# Fitting an antibody to the helices of Arp2/3 subunit 5

A leucine juts from a helix at the center of this site, offering a greasy foothold with charged residues close by. It belongs to actin-related protein 2/3 complex subunit 5 from *Anaeramoeba flamelloides*, and the binder reaching for it is an antibody Fv. All structures and outcomes here are computed predictions, untested in the lab.

Target: MSLSQFLENPPYESEPQEKQRIYEQVINSLSDTADNKMKDTCNNLDTDQQDALMRYIYKGLENCDSSLKLLKWHGVLSEVAGLGCIMRVMSEKRKRVL

Starting Fv: VH: QVQLQESGPGLVKPSETLSLTCTVSGFTMSMYLLHWVRQAPGKGLEWLGVIAALNKTEYNTPFTSRLTISVDTSKNQFSLKLSSVTAADTAVYYCARDSYAAMAHWGQGTLVTVSS VL: EIVLTQSPDFQSVTPKEKVTITCRASQSVGENLHWYQQKPDQSPKLLIKHADELESGIPSRFSGSGSGTDFTLTINSLEAEDAATYYCQQNDAFPLTFGQGTKLEIK

Co-folded model of the target and the binder:
């Protein structure tokens, strides 16, 4: 299953073990993406997918202290998606990926 | 227009805490990586650390016990505190914003001298 | 920690000549290698990102190449204003590191 497929139907309503399984696959996919492909990846996502990706990035940063890759993803997505993405992710607490 | 400006005392006594502030304008800090870099007189560039979203920080190995980087969103500032300074900490200190690839925007730098 | 070693440390060059500066990483950094220019009493200025992408506003006489461990900054037809110290920097892994610098002077 591709990154875009994981982001199309985020597991907001899923049981904790399913959320964890999908989270691990998303983090692995982000880790496997070359840095120079991040911008195109973000540009090809719709707003809901971008918001889901930001939720995974924030959760990954919360759980992983030295993830340079996730910090790069955060920078790229923030530039592509803008402040509105960050504000929606920070304010909507019922949409949790983990 | 993106601007960064370092400020703080130019002279710090040995064993005390070096405290600097970077005041920013033209961008939202939570959307970028914010770095501190220093340069001792006549020497090369040395990366100190970064602060990012959720106040996540990463520090260069020699500084992990002495360095704190923090953000004050209400003042459009991020700050550096370096404890227990010695003469080896004498340097020009820069703040920088990382565009998604590299540090494209820098402050003008401020010299800090550690001396009795 | 990834050590970046630049060559040469210092070079005195004639205007309009081609200049090459190398940067060797102690382990692969992929394309996560960037070049900065620093003139005396000034802040560093980004020239090249991701090994070969020219930063907006930088003259086309500057170019970069390489991947993995071996990288080159090239200045085609050196101008007098290019007298500066040049640094490579990697962001493939924490801690971020800079090369020791290459100082170019005009003859």
């Amino acid at each position: 299953m591709s990154l875009s497929q994981f982001l199309e139907n985020p597991p907001y309503e899923s049981e904790p073990q399913e959320k964890q399984r999908i989270y691990e696959q998303v983090i692995n996919s982000l880790s496997d993406t070359a840095d120079n492909k991040m911008k195109d990846t973000c540009n090809n996502l719709d707003t809901d997918q971008q918001d889901a990706l930001m939720r995974y990035i924030y959760k990954g940063l919360e759980n992983c202290d030295s993830s340079l890759k996730l910090l790069k993803w955060h920078g790229v997505l923030s530039e592509v998606a803008g402040l509105g993405c960050i504000m929606r992710v920070m304010s909507e607490k019922r949409k949790r990926v983990l | 227009q993106v601007q960064l400006q370092e400020s703080g005392p130019g002279l710090v006594k040995p064993s005390e805490t070096l405290s600097l502030t970077c005041t920013v304008s033209g961008f939202t800090m939570s959307m970028y990586l914010l770095h501190w870099v220093r340069q001792a007189p006549g020497k090369g560039l040395e990366w100190l650390g970064v602060i990012a979203a959720l106040n996540k920080t990463e520090y260069n190995t020699p500084f992990t016990s002495r360095l704190t980087i923090s953000v004050d969103t209400s003042k459009n500032q991020f700050s550096l505190k370096l404890s227990s300074v010695t003469a080896a900490d004498t340097a020009v200190y820069y703040c920088a914003r990382d565009s998604y690839a590299a540090m494209a925007h820098w402050g003008q730098g401020t010299l800090v001298t550690v001396s009795s | 920690e990834i050590v970046l070693t630049q060559s040469p440390d210092f070079q005195s060059v004639t205007p309009k000549e081609k200049v090459t500066i190398t940067c060797r990483a102690s382990q692969s950094v992929g394309e996560n290698l960037h070049w900065y220019q620093q003139k005396p009493d000034q802040s560093p200025k980004l020239l090249i990102k991701h090994a070969d992408e020219l930063e907006s506003g930088i003259p086309s006489r500057f170019s970069g190449s390489g991947s993995g461990t071996d990288f080159t900054l090239t200045i085609n037809s050196l101008e007098a204003e290019d007298a500066a110290t040049y640094y490579c920097q990697q962001n493939d892994a924490f801690p971020l590191t800079f090369g020791q610098g290459t100082k170019l002077e005009i003859k």

Numbering runs sequentially along each chain rather than by an antibody scheme. Binder residues carry VH or VL, and unlabelled ones are the target's.

That leucine, Leu71, starts out surrounded by VH Leu33, VH Ala52 and VL Phe94. The light chain also meets Asp35, Asn36 and Lys72. Each step mutates the best design so far, the incumbent, and is compared with it.

## The Asp35 edge and the Leu71 patch

Step 1, VL N32R, is predicted to bind worse. The asparagine rests against Asp35 and hydrogen bonds to it. Arginine might seem a natural partner for an acid, but the variant has no reliable bound structure. Its side chain may be too long for this spot.

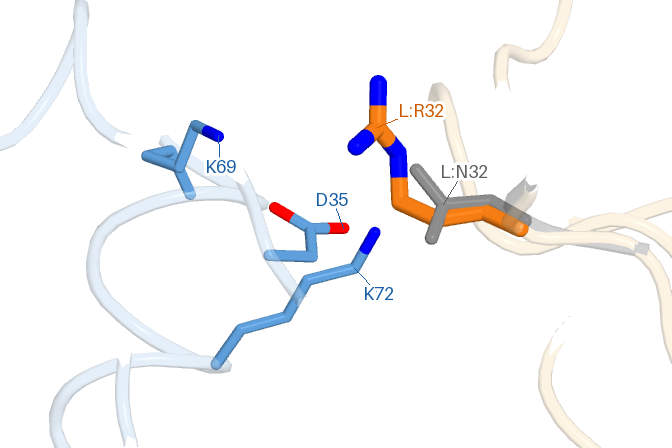
VL N32R overlaid on the earlier pose near Asp35, Lys69 and Lys72, with the old side chain gray, the new one orange and target residues blue. These views use one predicted model apiece and draw its polar contacts as dashes; the text follows the consensus of the predictions, so the two can differ.

Step 2 is VH A52D, and the predicted effect is negative. Alanine's methyl group lies against Leu71, while the aspartate variant cannot be placed with confidence. A carboxylate probably pays a price for shedding water beside a leucine.

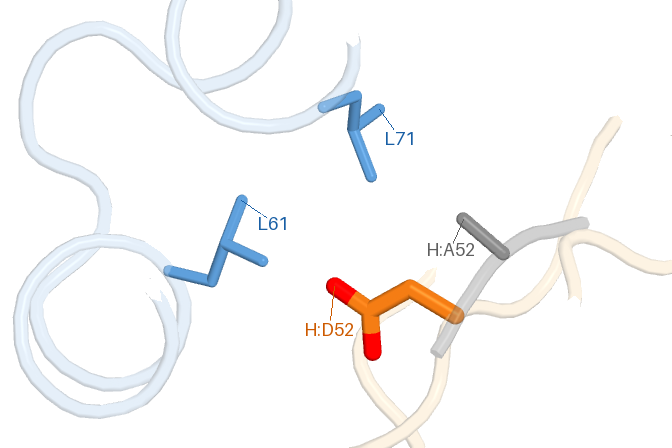
VH A52D beside Leu61 and Leu71.

Step 3, VH A52G/VL N91D, is predicted to bind far better and becomes the incumbent. VL Asp91 keeps the asparagine's packing and backbone hydrogen bond with Lys72 and adds a salt bridge to it, despite the like charge of nearby Asp35. VH Gly52 only grazes Leu71, and VH Met31 loses contact with Gly82 and Leu83. The salt bridge is a plausible source of the gain, but neither mutation is tested alone.

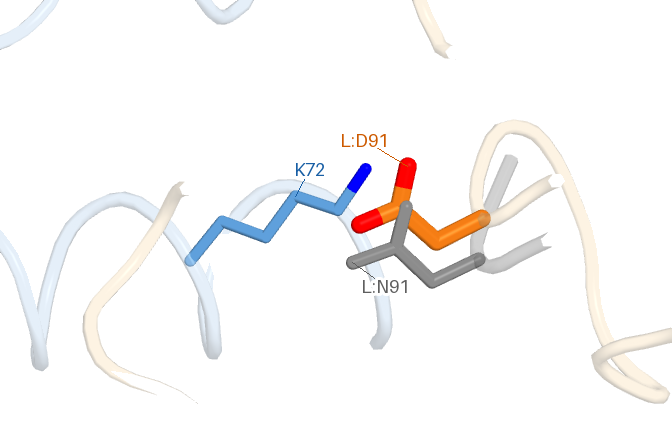
VL N91D beside Lys72.

## The polar rim, from Glu79 to Asn36

In step 4, VH Y100W/VL N32G makes binding much less likely, by the model. The incumbent's VH Tyr100 lies against Lys39, Val76 and Glu79 and hydrogen bonds to the lysine, while VL Asn32 bonds to Asp35. The variant's position on the target is uncertain. Tryptophan lacks the hydroxyl and glycine lacks the side-chain amide, so either loss could matter.

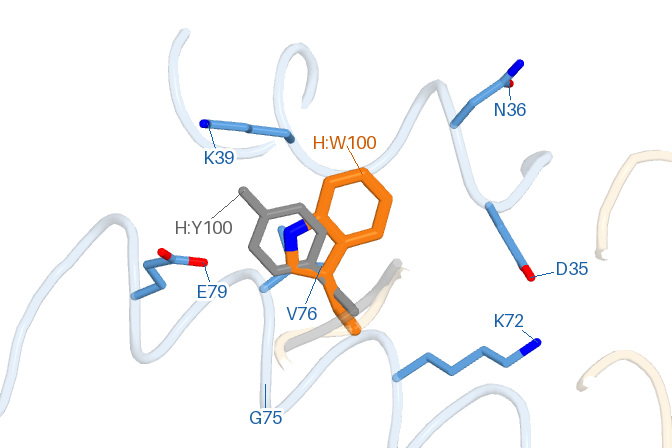
VH Y100W with nearby target residues, including Lys39, Val76 and Glu79.

Step 5, VH S99Y, is predicted to bind worse. Serine just brushes Glu79, whereas tyrosine settles against it. The added contact doesn't explain the result, though a ring might screen the acid from water without compensating its charge.

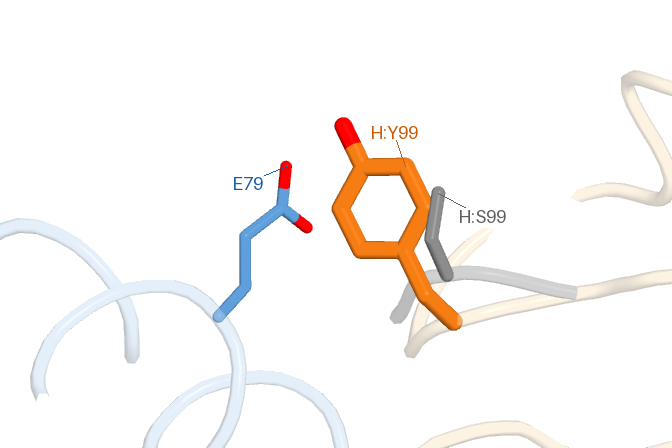
VH S99Y beside Glu79.

Step 6 brings VL E53D/D91G, with a strongly negative predicted effect. VL Glu53 hardly reaches Asn36, but VL Asp91 holds the salt bridge to Lys72, which glycine cannot form. No dependable complex emerges. Losing the bridge is the likelier cause, although the pair leaves that open.

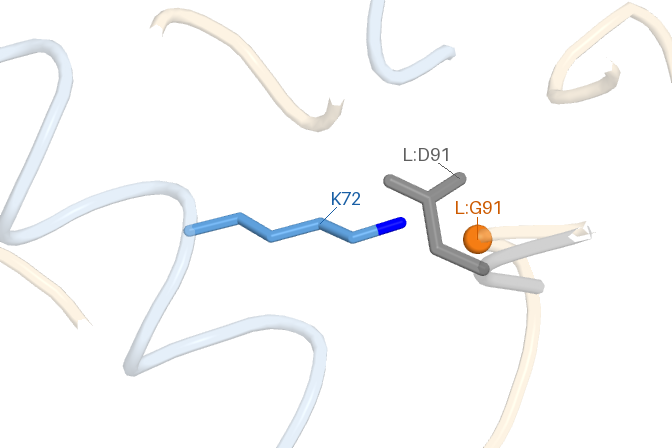
VL D91G overlaid on the earlier pose beside Lys72.

Step 7, VL H50V, is predicted to bind far worse. Histidine sits against Asp35 and Asn36, and with valine the model cannot settle on a binding arrangement. A short, branched hydrocarbon is presumably a poor match for these polar neighbors.

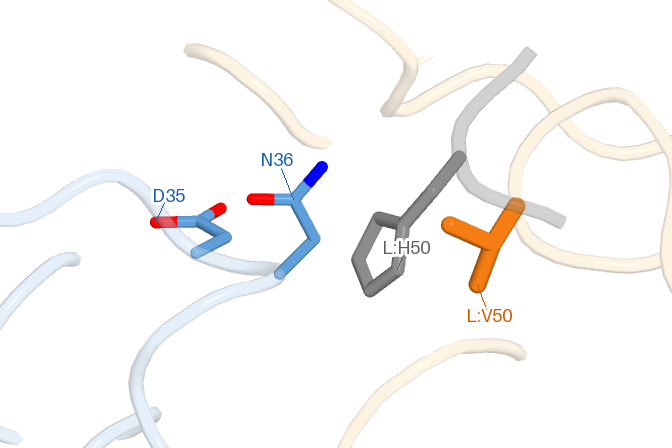
VL H50V beside Asp35 and Asn36.

## The hydrophobic face around Leu61 and Leu71

With step 8, VH S30A/L54E, the design is much less likely to bind, by the model. Serine and alanine at VH 30 both skim His74. The visible change is at VH 54, where leucine touches Tyr58 and Leu61 but glutamate keeps only Tyr58. VL Phe94 also slips off Leu71. This suggests that charge disturbs the hydrophobic face, though VH S30A may contribute.

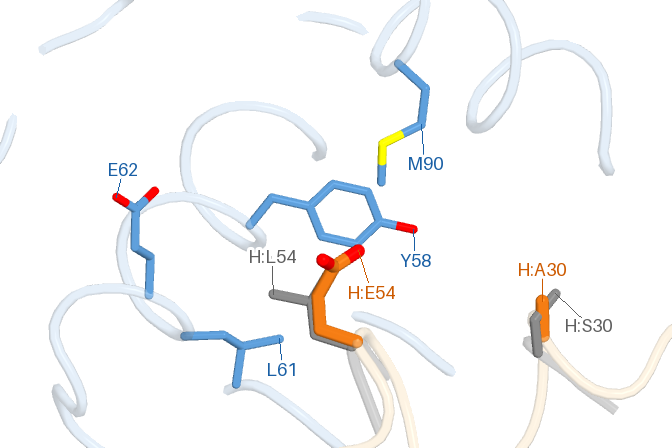
VH S30A/L54E with Tyr58, Leu61, Glu62 and Met90.

Step 9, VH L33W, has a negative predicted effect. Leucine contacts Leu71, while tryptophan spreads across Leu68, Leu71 and Lys72, and VH Met31 regains Gly82 and Leu83. These contacts don't account for the decline, a reminder that touching more of the target need not improve a design.

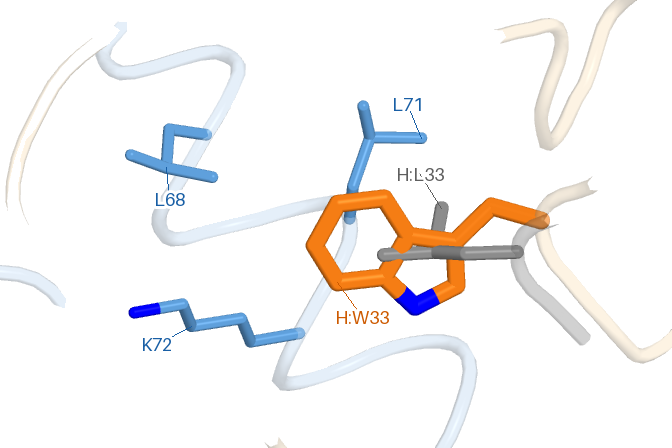
VH L33W beside Leu68, Leu71 and Lys72.

Step 10, VH G52L/Y100E, is predicted to bind far worse. It replaces the glycine next to Leu71 and the tyrosine bonded to Lys39, leaving no trustworthy structure to inspect. Leucine may crowd a tight space, or glutamate may reach too close to Glu79, and the effects cannot be separated.

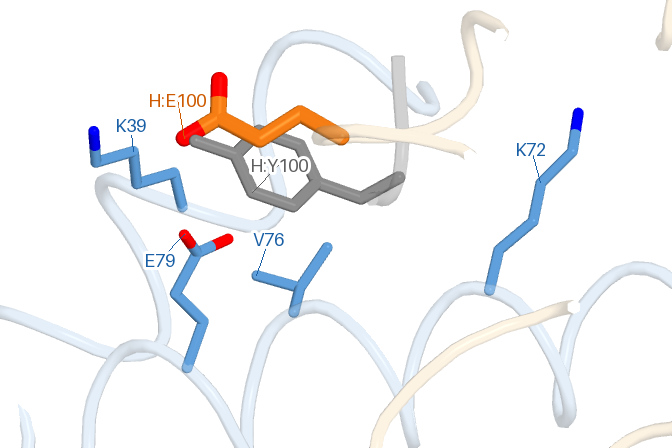
VH Y100E overlaid on the earlier pose near Lys39, Lys72, Val76 and Glu79.

## The outer contacts at Leu61 and Asn36

Step 11 pairs VH K56Y/VL E31R, and the predicted effect is negative. VH Lys56 lies along Leu61 and hydrogen bonds to its backbone. Tyrosine instead bonds to Ser67 and leans on Ser67 and Leu71. Meanwhile, the hydrogen bond from VL Glu31 to Asn36 gives way to a glancing touch from arginine. Either exchange could be responsible.

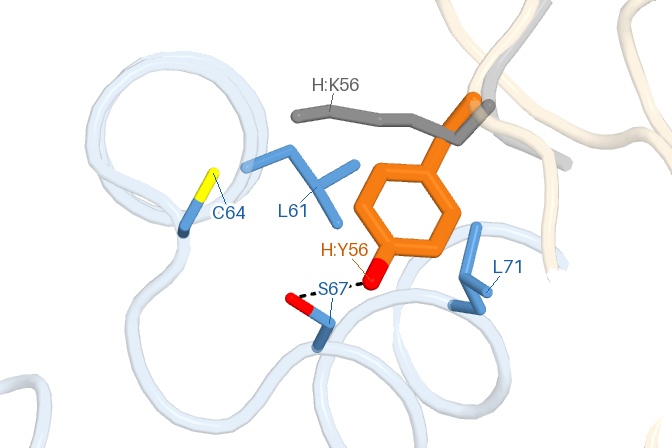
VH K56Y among Leu61, Cys64, Ser67 and Leu71.

Step 12, VL E31K, makes binding much more likely, by the model, and is carried forward. The hydrogen bond to Asn36 disappears and lysine finds no lasting partner, while VH Met31 returns to Gly82 and Leu83. That return also occurs in step 9, so contacts alone explain little. One possibility is that swapping negative charge for positive eases repulsion around Asp35. The result also casts suspicion on VH K56Y in step 11, although arginine and lysine are not interchangeable.

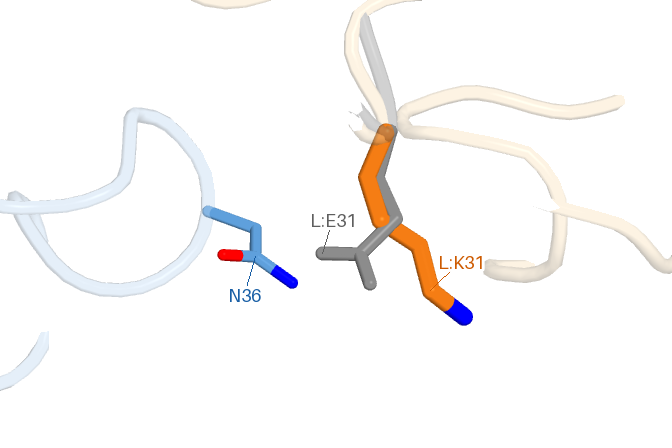
VL E31K beside Asn36.

## The heavy-chain loops over Glu79 and Leu71

Step 13, VH Y32D/Y100F, is predicted to bind far worse. In this incumbent, VH Tyr100 no longer hydrogen bonds to Lys39, and phenylalanine preserves its packing with Lys39, Val76 and Glu79. At VH 32, tyrosine's faint contact with Glu79 vanishes with aspartate. Placing an acid there may be unfavorable, but the contacts don't single out either mutation.

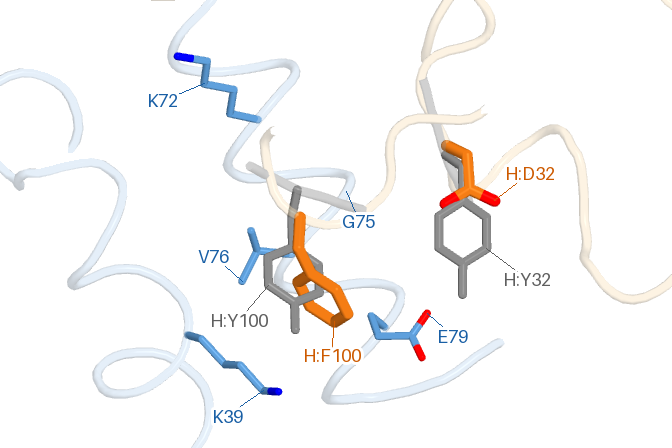
VH Y32D/Y100F with target residues including Lys39, Val76 and Glu79.

In step 14, VH R97Y has a roughly neutral predicted effect, and the incumbent stays. Arginine only brushes Glu79 and tyrosine makes no persistent contact, so there seems little to lose in this arrangement.

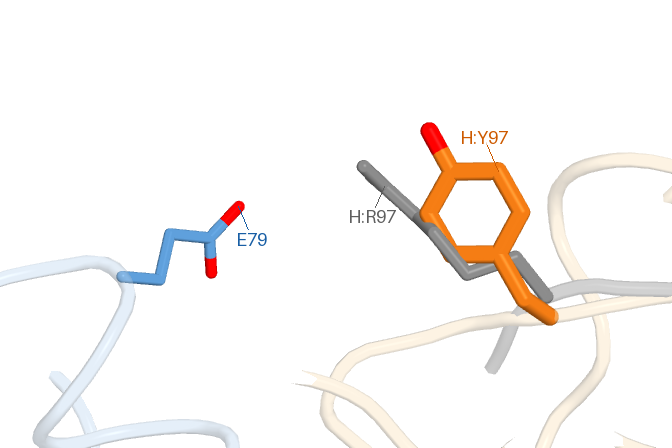
VH R97Y beside Glu79.

Step 15, VH Y100D, is predicted to bind better and becomes the incumbent. The ring's packing against Lys39, Val76 and Glu79 shrinks to light contact with Lys39 and Val76, and VH Arg97 now forms a salt bridge with Glu79. A short side chain may make room for that pairing while placing negative charge near Lys39. Tryptophan, glutamate and phenylalanine are all larger, but each comes with another mutation, so their results cannot confirm a size rule.

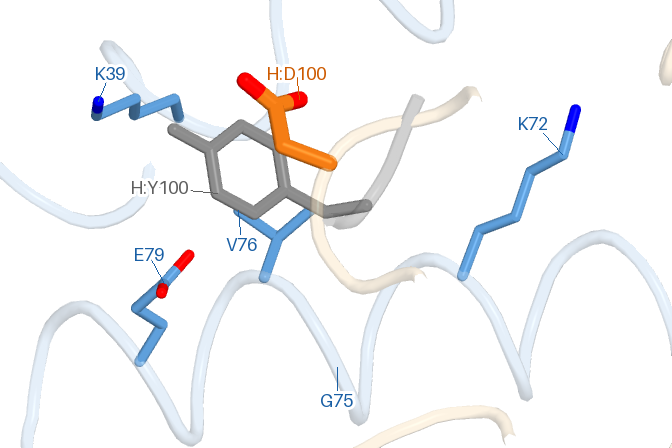
VH Y100D with target residues including Lys39, Val76 and Glu79.

Step 16, VH G52E, has a strongly negative predicted effect. Glycine sits at the fringe of Leu71, and the glutamate variant has no convincing placement. Together with the aspartate and leucine variants, this suggests a position suited to small, uncharged residues.

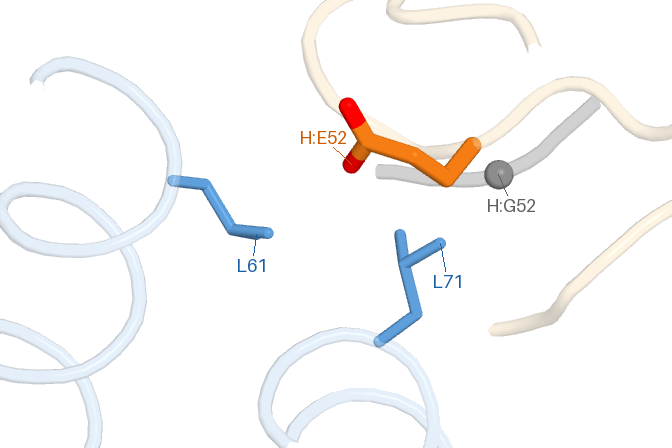
VH G52E beside Leu61 and Leu71.

## The whole interface

The best design is the one from step 15, carrying VH A52G/Y100D and VL E31K/N91D. It is predicted to bind far better than the starting Fv, and its interface is modelled with confidence.

Final Fv: VH: QVQLQESGPGLVKPSETLSLTCTVSGFTMSMYLLHWVRQAPGKGLEWLGVIGALNKTEYNTPFTSRLTISVDTSKNQFSLKLSSVTAADTAVYYCARDSDAAMAHWGQGTLVTVSS VL: EIVLTQSPDFQSVTPKEKVTITCRASQSVGKNLHWYQQKPDQSPKLLIKHADELESGIPSRFSGSGSGTDFTLTINSLEAEDAATYYCQQDDAFPLTFGQGTKLEIK

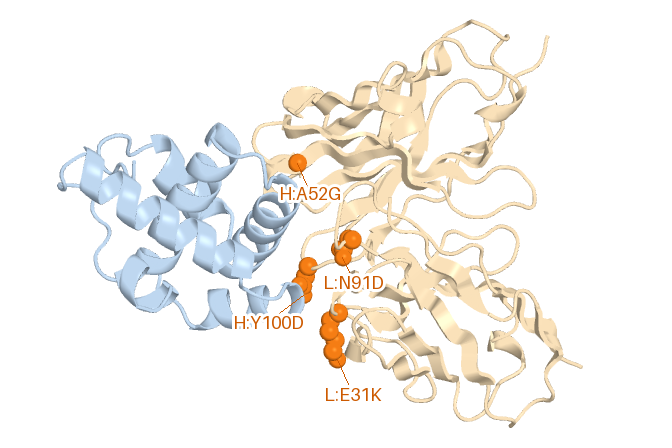
The final complex, with the target pale blue, the binder pale orange and side chains that differ from the start as orange spheres.

The predictions favor a hydrophobic center with well-placed charges around it. VH Leu33 and VL Phe94 cover Leu71, VH Leu54 meets Tyr58 and Leu61, and VH Met31 reaches Ser78, Gly82 and Leu83. Around them, the favored design has an acid at VL 91 for Lys72, an amide at VL 32 for Asp35, histidine at VL 50 for Asn36 and lysine at VH 56 for the Leu61 backbone. Glu79 takes a salt bridge from VH Arg97 and a hydrogen bond from the small VH Ser99.

Lysine at VL 31 and aspartate at VH 100 each improve predicted binding as single mutations, even while giving up direct contact. The predictions disfavor acids at VH 52, and possibly bulk there or charge at VH 54. They also argue against large rings at VH 33 and VH 99, arginine at VL 32 and valine at VL 50.